Interface mutations in a minibinder against RimM

The starting design was a helical minibinder of 77 residues, modelled against the ribosome maturation factor RimM from Pelobacter propionicus.

Target sequence: MIDSESLIPVGKLVATHGIRGMLKLHSYSGSVESLCTCDSVILRSRDGALNRFEPKPVLPRPGKFLIGFKGVDHIDQAQTLVGSEICLRRDQLPEPEEDEYYWCDLIGLEVATVEGMALGVLEEIFKAGSSDIYVVRGAGREYLIPAIADVIHSVDLEMGRMLITPLEGLLDL

Starting binder sequence: MKISAQDLYDGVVAMKSMSRAELLAFLAMLVENGFGDYAKRVYAASEDMNAAELRRQIRRVLVVHYYEQMEEEERNQ

The predicted pose of the binder on its target:
């Protein structure tokens, strides 16, 4: 039985690659390490259907994340999977370290400064060199918040809130 | 390449009037001048982006570079 509340989306299948069933993968974390160690994953199709697949071993390629699945050997089969989210159970992911969070737990948080200025909702995360960048959108504005200790004051997953101490000039960028 | 906050603001403003071809040339220049791994990833994906997406992604390249520059300067204090 697949429990949808225990599933963590880690990426999306965005296009076919080649004629032999490979697909282009957009990794939400910017990494595929969790996928490389899994013996099975769940694909959630656009209509919400959940199906188990066995990922094939993936060789790294510069600038691309590619994935294949056992039994998906031709472009016609792969095409049916385009648009699906690839998901793992929480127990397939490493436990977060102290002050570390899964990205799926951060998406949707309300973000404000410690002085009470509401910035918006955390909508995207991307990896940028040494730290993650939280993309917060509100009131027609996009803020890029570096996930570093000097900036992230607190994260309250139960209240759905993140408080930040902005760097000088950060809110004007 | 070291940039000021003013350079970042000026770059974002200049991009508003750039064509897609000009944005690609600008992004290529940022990659050549060492704007980091994010710039290279955006460049590698740039053929799938229209001008609006390129502007958004190049702005992110500039901001990320500025943050990394600030962090590096603090470590060298």
């Amino acid at each position: 039985m697949i429990d949808s509340e225990s599933l963590i989306p880690v990426g999306k299948l965005v296009a076919t690659h080649g004629i032999r069933g490979m697909l282009k993968l957009h990794s939400y974390s910017g990494s595929v390490e969790s996928l490389c160690t899994c013996d099975s994953v769940i694909l959630r199709s656009r209509d919400g259907a959940l199906n188990r697949f066995e990922p094939k071993p993936v060789l790294p390629r510069p600038g691309k994340f590619l994935i294949g699945f056992k039994g998906v050997d031709h472009i016609d089969q792969a095409q049916t999977l385009v648009g699906s989210e690839i998901c793992l159970r929480r127990d397939q992911l490493p436990e977060p370290e102290e002050d570390e969070y899964y990205w799926c737990d951060l998406i949707g948080l309300e973000v404000a400064t410690v002085e009470g200025m509401a910035l918006g909702v955390l909508e995207e995360i991307f990896k940028a060199g040494s730290s993650d960048i939280y993309v917060v959108r509100g009131a027609g504005r996009e803020y890029l918040i570096p996930a570093i200790a000097d900036v992230i004051h607190s994260v309250d997953l139960e209240m759905g809130r993140m408080l930040i101490t902005p760097l000088e000039g950060l809110l004007d960028l | 390449m070291k940039i000021s906050a003013q350079d970042l603001y000026d770059g974002v403003v200049a991009m508003k009037s750039m064509s897609r071809a000009e944005l690609l040339a600008f992004l290529a220049m940022l990659v050549e001048n060492g704007f980091g791994d994010y710039a290279k990833r955006v460049y590698a994906a740039s053929e799938d982006m229209n001008a609006a997406e390129l502007r958004r992604q190049i702005r992110r390249v500039l901001v990320v570079h500025y943050y990394e520059q600030m962090e590096e300067e603090e470590r060298n204090q």

All structures and effects on binding described here came from computational prediction, not from laboratory measurement.

The binder rested mainly on its helix 4. Binder residues R60, V63, V64 and Y67 covered a hydrophobic surface formed by target F126, A128, I133, V135, L144, P146, L170 and L173, while binder R59 and R60 paired with nearby target glutamates. Helix 3 contributed Y38 and R41, and helix 1 placed L8 and Y9 against the C-terminal end of the target. Each mutant was compared with the working design, meaning the best sequence up to that point.

1. Mutant R60P+V64S+Y67R was predicted to be strongly affinity-lowering. R60 had formed salt bridges with target E124 and E142, V64 had touched target F126, A128 and I133, and Y67 had lain against target I133, P146, L170 and L173. The mutant could not be placed reliably on the target. Proline tends to break helices and arginine is poorly suited to a hydrophobic patch, so either could have contributed, but the mutations were not separated.

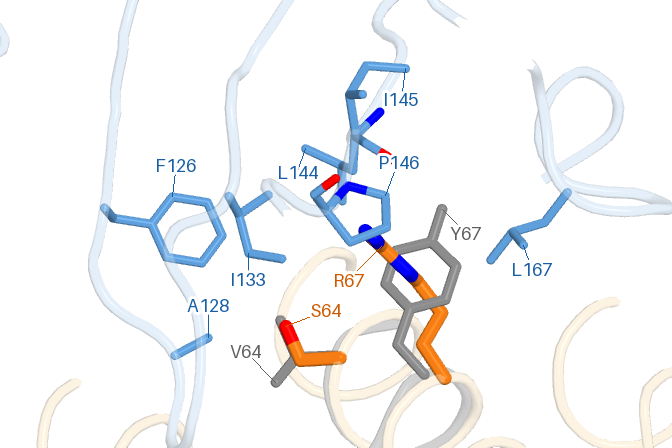
Y67R and V64S, overlaid on the earlier pose near target F126, A128, I133, L144 and P146, with old side chains in gray, new ones in orange and target residues in blue. Throughout, dashed lines are the polar contacts of just the one model drawn; the discussion ignores those that don't recur across predictions.

2. When R60Y was introduced, the predicted verdict for binding was impairment. The tyrosine lay against target F126, E142 and L144 and hydrogen-bonded to target R137 and E142, but the arginine's salt bridges and its contact with target V135 were gone. In this background, those losses may have outweighed the removal of a positive charge beside target R137.

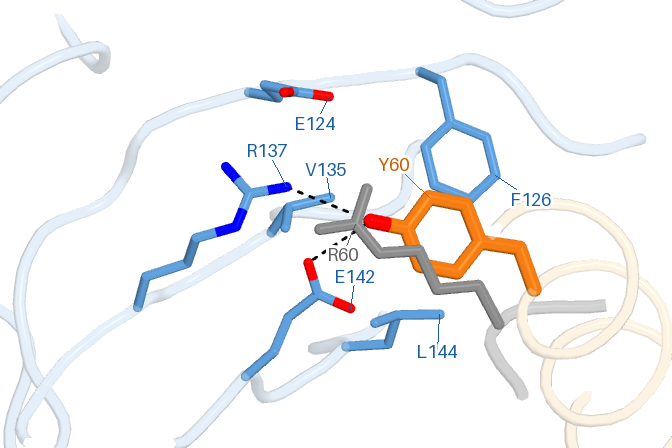
R60Y with target E124, F126, V135, R137, E142 and L144.

3. Y9F+E71K had essentially no effect on predicted binding. F9 did not maintain the tyrosine's contacts with target D172 and L173. K71 hydrogen-bonded to target S130 as the glutamate had, and binder E68 gained a bond to the same serine. Serine can both donate and accept hydrogen bonds, which may explain why the charge reversal was tolerated. The starting sequence remained the working design.

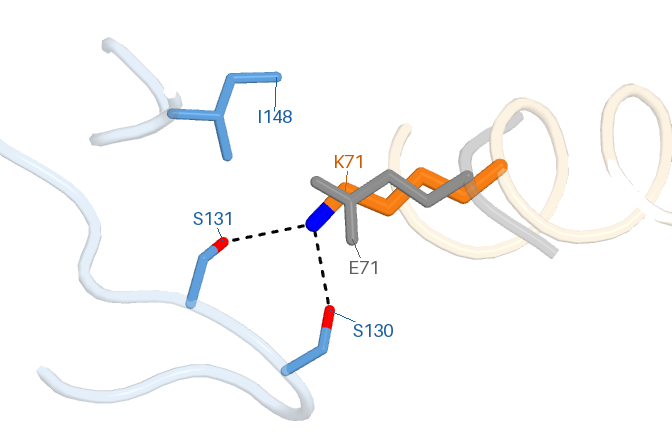
E71K beside target S130, S131 and I148.

4. With R59Y introduced, the computed affinity fell sharply. R59 had made a salt bridge with target E142 and hydrogen bonds to the backbone of target E142 and L173, linking a strand to the end of the chain. No dependable binding mode emerged for the mutant. A neutral, rigid ring probably could not reproduce the interactions of the charged guanidinium group.

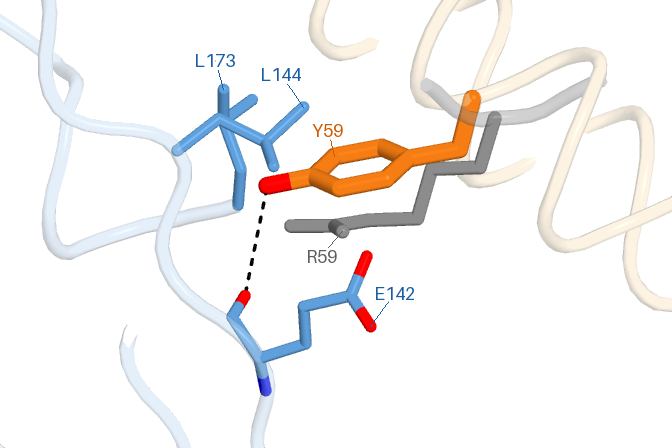
R59Y with target E142, L144 and L173.

5. Mutant Y38M+E68H was classed by prediction as strongly affinity-lowering. Y38 had rested on target F126, whereas E68 had only grazed target A128, G129 and S130. The mutant's position on the target was uncertain, leaving its contacts unknown. Loss of the aromatic pairing at position 38 was a plausible cause, although a contribution from the histidine could not be excluded.

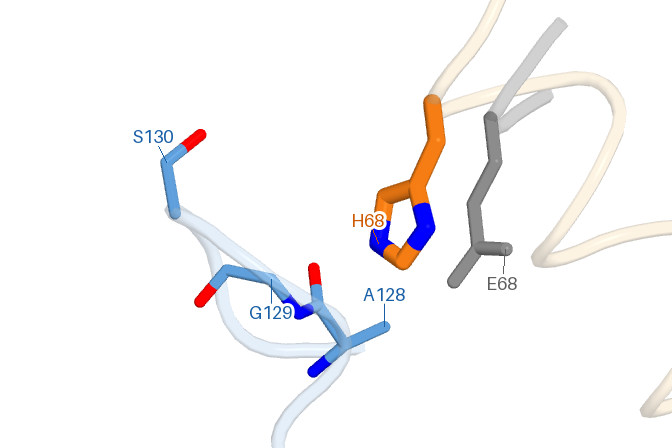
E68H next to target A128, G129 and S130.

6. When V64W was introduced, the prediction was severe impairment of binding. The valine had sat in the middle of the interface against target F126, A128 and I133, and no trustworthy complex was obtained with tryptophan. The large indole probably lacked room where helix 4 approached the target strands.

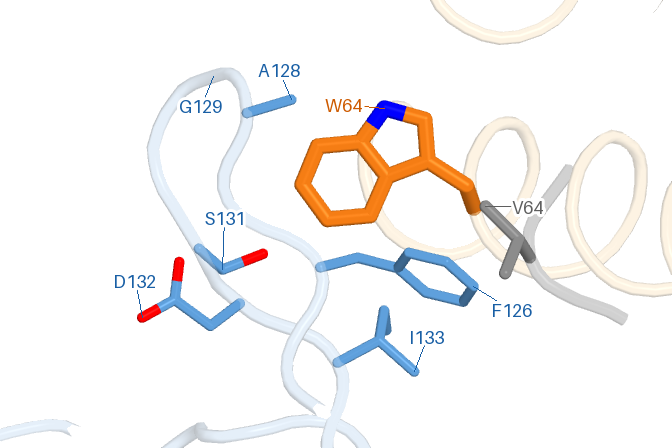
V64W among target F126, A128, G129, S131, D132 and I133.

7. Y38E+V64I+E71R greatly weakened predicted binding. Y38 and V64 had both contacted target F126, and E71 had hydrogen-bonded to target S130. The new arrangement was too uncertain to interpret. A carboxylate beside the target's phenyl ring and added bulk at position 64 were both possible liabilities, but the loss could not be assigned to any one mutation.

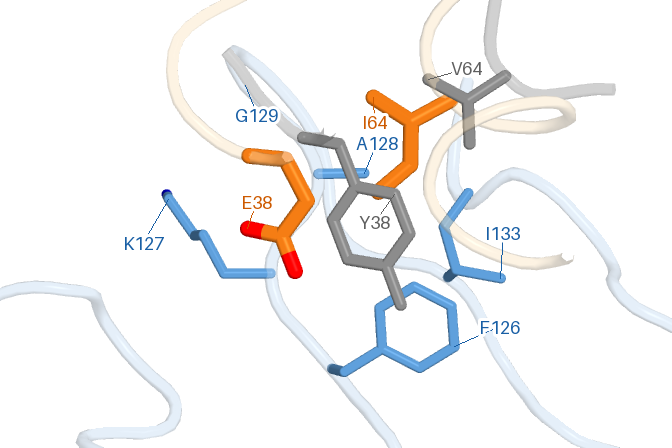
V64I and Y38E near target F126, K127, A128, G129 and I133.

8. With Y9F+R41W+R56A introduced, the modelled affinity fell. F9 again lacked the tyrosine's contacts, and W41 leaned on target H26 in place of the arginine's hydrogen bond to the backbone of target K127. A56 removed a positive charge near target R137 but made no lasting contact. The lost backbone bond may have cost more than the reduced repulsion returned, though neither effect was isolated.

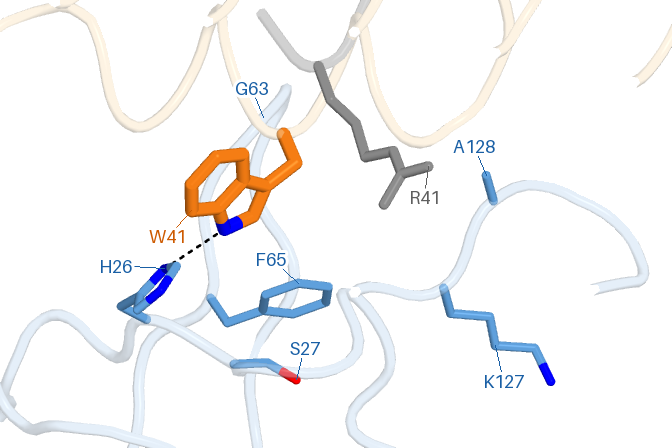
R41W with target H26, S27, G63, F65, K127 and A128.

9. Mutant R59K was predicted to be affinity-lowering. Although lysine preserved the charge, the binder no longer adopted a well-defined position. Together with R59Y, this suggested that the site needed more than a cation: arginine's reach and multiple hydrogen-bond donors probably allowed it to engage target E142 and L173 at once.

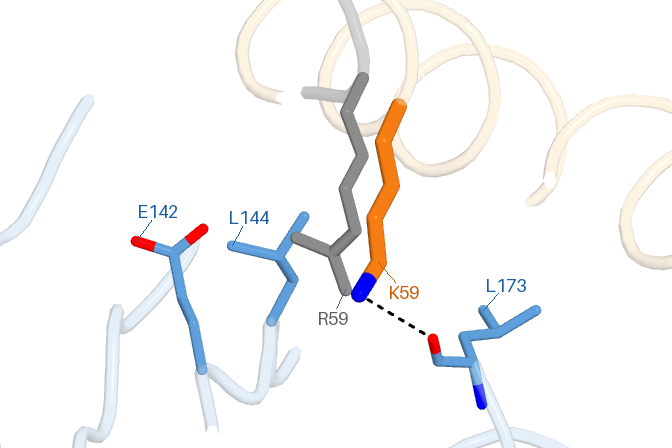
R59K beside target E142, L144 and L173.

10. When V64A was introduced, the computed verdict for binding was improvement. Alanine only brushed target F126 and A128 and gave up the valine's contact with target I133. Further along the helix, however, binder E68 gained contact with target G129 and a hydrogen bond to target S130, and binder E71 gained a bond to target S131. The smaller side chain may have let helix 4 settle closer to this loop, consistent with the poor result for tryptophan. The V64A mutant became the working design.

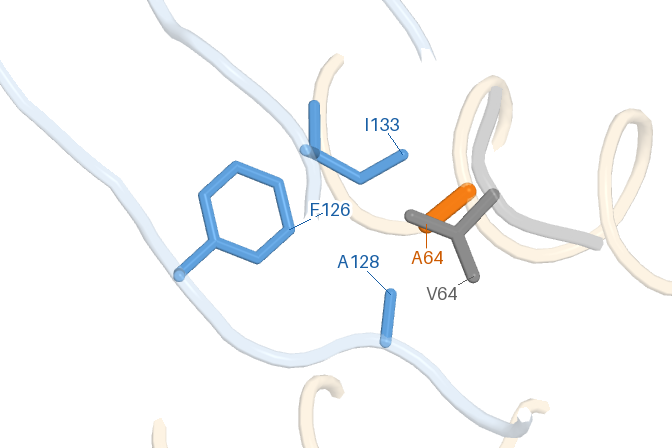
V64A facing target F126, A128 and I133.

11. Y9L+V13E improved predicted binding. In the working design, Y9 no longer held a stable contact with the target, and L9 made only glancing contact with target D172 and L173. Position 13 had no persistent target contact as either valine or glutamate. The contacts therefore did not explain the gain. Both mutations were carried forward.

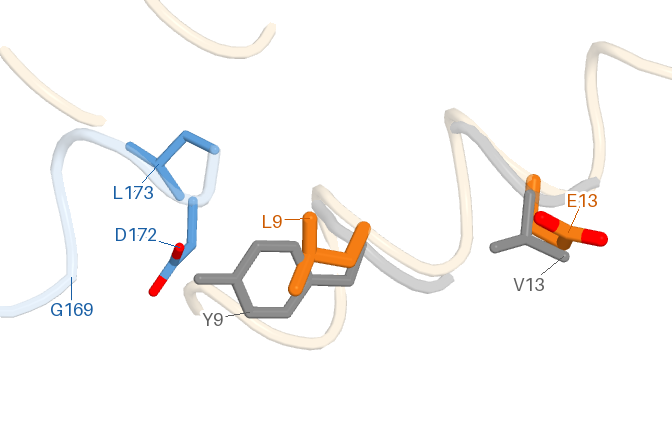
Y9L and V13E with target G169, D172 and L173.

12. With L8V+R59M+Y67E introduced, the expected affinity fell steeply. L8 had only skimmed target L173, but R59 had bridged target E142 and L173, and Y67 had covered target I133, L144, P146, L170 and L173. The mutant gave no reliable complex. Methionine could not supply the arginine's polar bonds, and glutamate would have brought a charge to a hydrophobic surface, so either was a likely contributor.

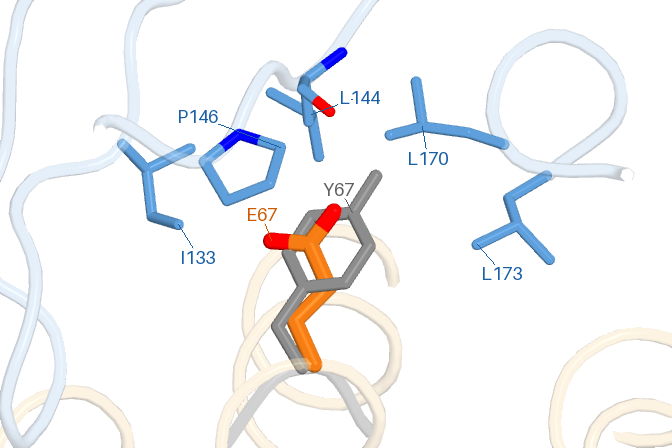
Y67E overlaid on the earlier pose, with target I133, L144, P146, L170 and L173.

13. Mutant L9I+D48E+E71M was predicted to be roughly affinity-preserving. I9 lost the leucine's faint contacts, while E48 formed a salt bridge with target R61 that the shorter aspartate had not made. M71 exchanged hydrogen bonds to target S130 and S131 for nonpolar contact with target I148. Gains and losses may have cancelled, and the mutations were not retained.

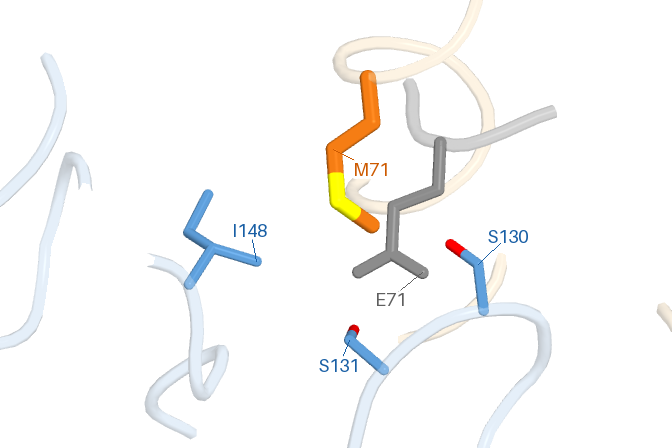
E71M near target S130, S131 and I148.

14. When Y38R+R75K was introduced, the modelled result was severe impairment of binding. R38 still touched target F126 and bonded to the backbone of target K127, but binder R41 lost its own bond to that residue. K75 lacked the arginine's slight contact with target S130. Elsewhere, binder R59 lost its hydrogen bond to target L173 and binder Y66 lost contact with the same leucine, although binder L8 and L9 now packed against it and binder E68 met target A128. These scattered changes suggested a less favorable seating of the whole binder, for which neither mutation alone could be blamed.

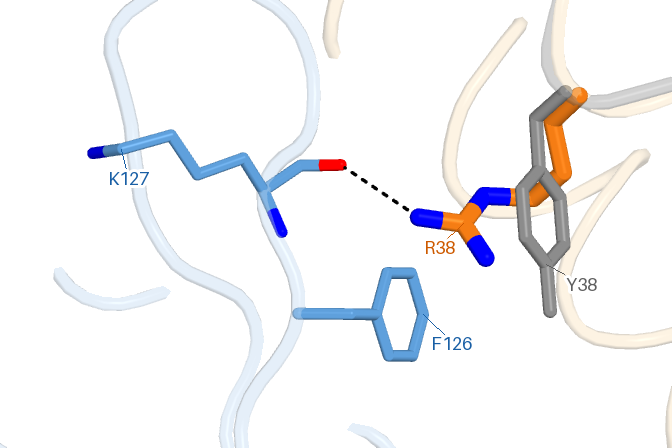
Y38R with target F126 and K127, the earlier binder being overlaid on the new pose.

15. L8V+R60Y+E74D improved computed binding. V8 sat against target L173, which the leucine had scarcely reached, and D74 no longer held a negative charge close to target D150. Y60 replaced the arginine's salt bridges with hydrogen bonds to target R137 and E142 and lay across target F126, V135, E142 and L144. Binder Y67 lost contact with target L170. R60Y alone had been unfavorable in mutant 2, where the ring did not contact target V135. The intervening mutations, perhaps V64A, may have let it fit better, or the gain may have come from L8V or E74D. All three entered the working design.

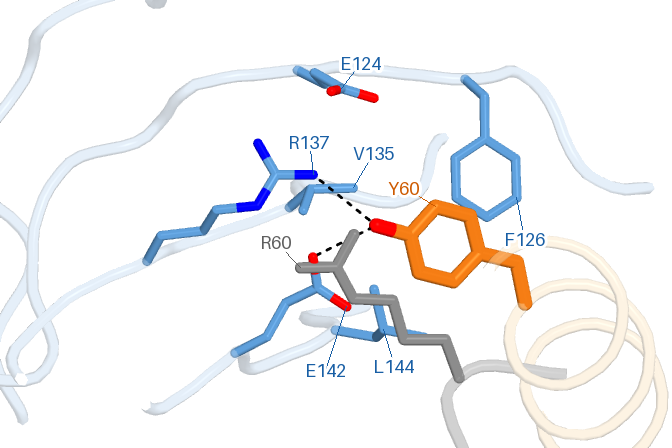
R60Y among target E124, F126, V135, R137, E142 and L144.

16. With S4T+Y67F introduced, the predicted affinity held about steady. Position 4, in a binder loop, made no consistent target contact before or after. F67 lost the hydrogen bond to the backbone of target L144, but kept the ring's contacts with target I133, L144, P146 and L173 and added target L170. The ring thus appeared to matter more than its hydroxyl. The working design was unchanged.

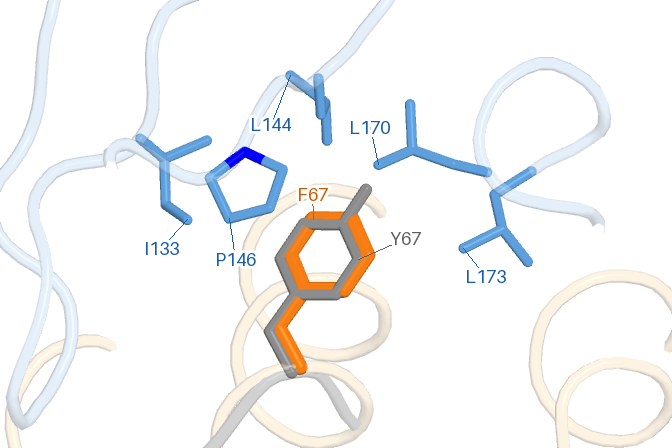
Y67F with target I133, L144, P146, L170 and L173.

The best design overall was mutant 15, which carried L8V+Y9L+V13E+R60Y+V64A+E74D relative to the start. It was predicted to bind far better than the starting design, and its interface was modelled with confidence.

Final binder sequence: MKISAQDVLDGVEAMKSMSRAELLAFLAMLVENGFGDYAKRVYAASEDMNAAELRRQIRYVLVAHYYEQMEEEDRNQ

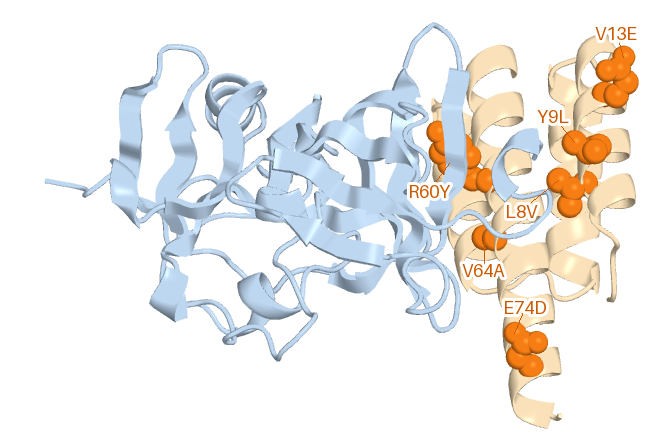
The final complex, with the target in pale blue, the binder in pale orange and side chains that differ from the start as orange spheres.

Overall, the predictions favored a binder that laid helix 4 across the hydrophobic strands around target F126, I133 and L144, with polar bonds at the margins. On that helix they favored arginine at position 59 to bridge target E142 and L173, a small alanine at 64, and an aromatic ring at 67, either tyrosine or phenylalanine. Position 60 called for a side chain combining packing with polar bonds: arginine was preferred at the start, and tyrosine was favored only in combination with other mutations. Binder V63 and Y66, which were never varied, added further hydrophobic contact.

Around this core, the best model kept binder Y38 on target F126, binder R41 on the backbone of target K127, and aliphatic residues at binder positions 8 and 9 on target L173. Binder E68 and E71 hydrogen-bonded to target S130, although position 71 appeared tolerant of change, and binder E47, D48 and R56 formed salt bridges with target K64, K24 and E124, respectively. The predictions most directly disfavored replacing R59, even with lysine, and placing a bulky residue at 64. On the weaker evidence of combined mutations, they also argued against proline within helix 4, a charge at 67, and the loss of Y38 or R41.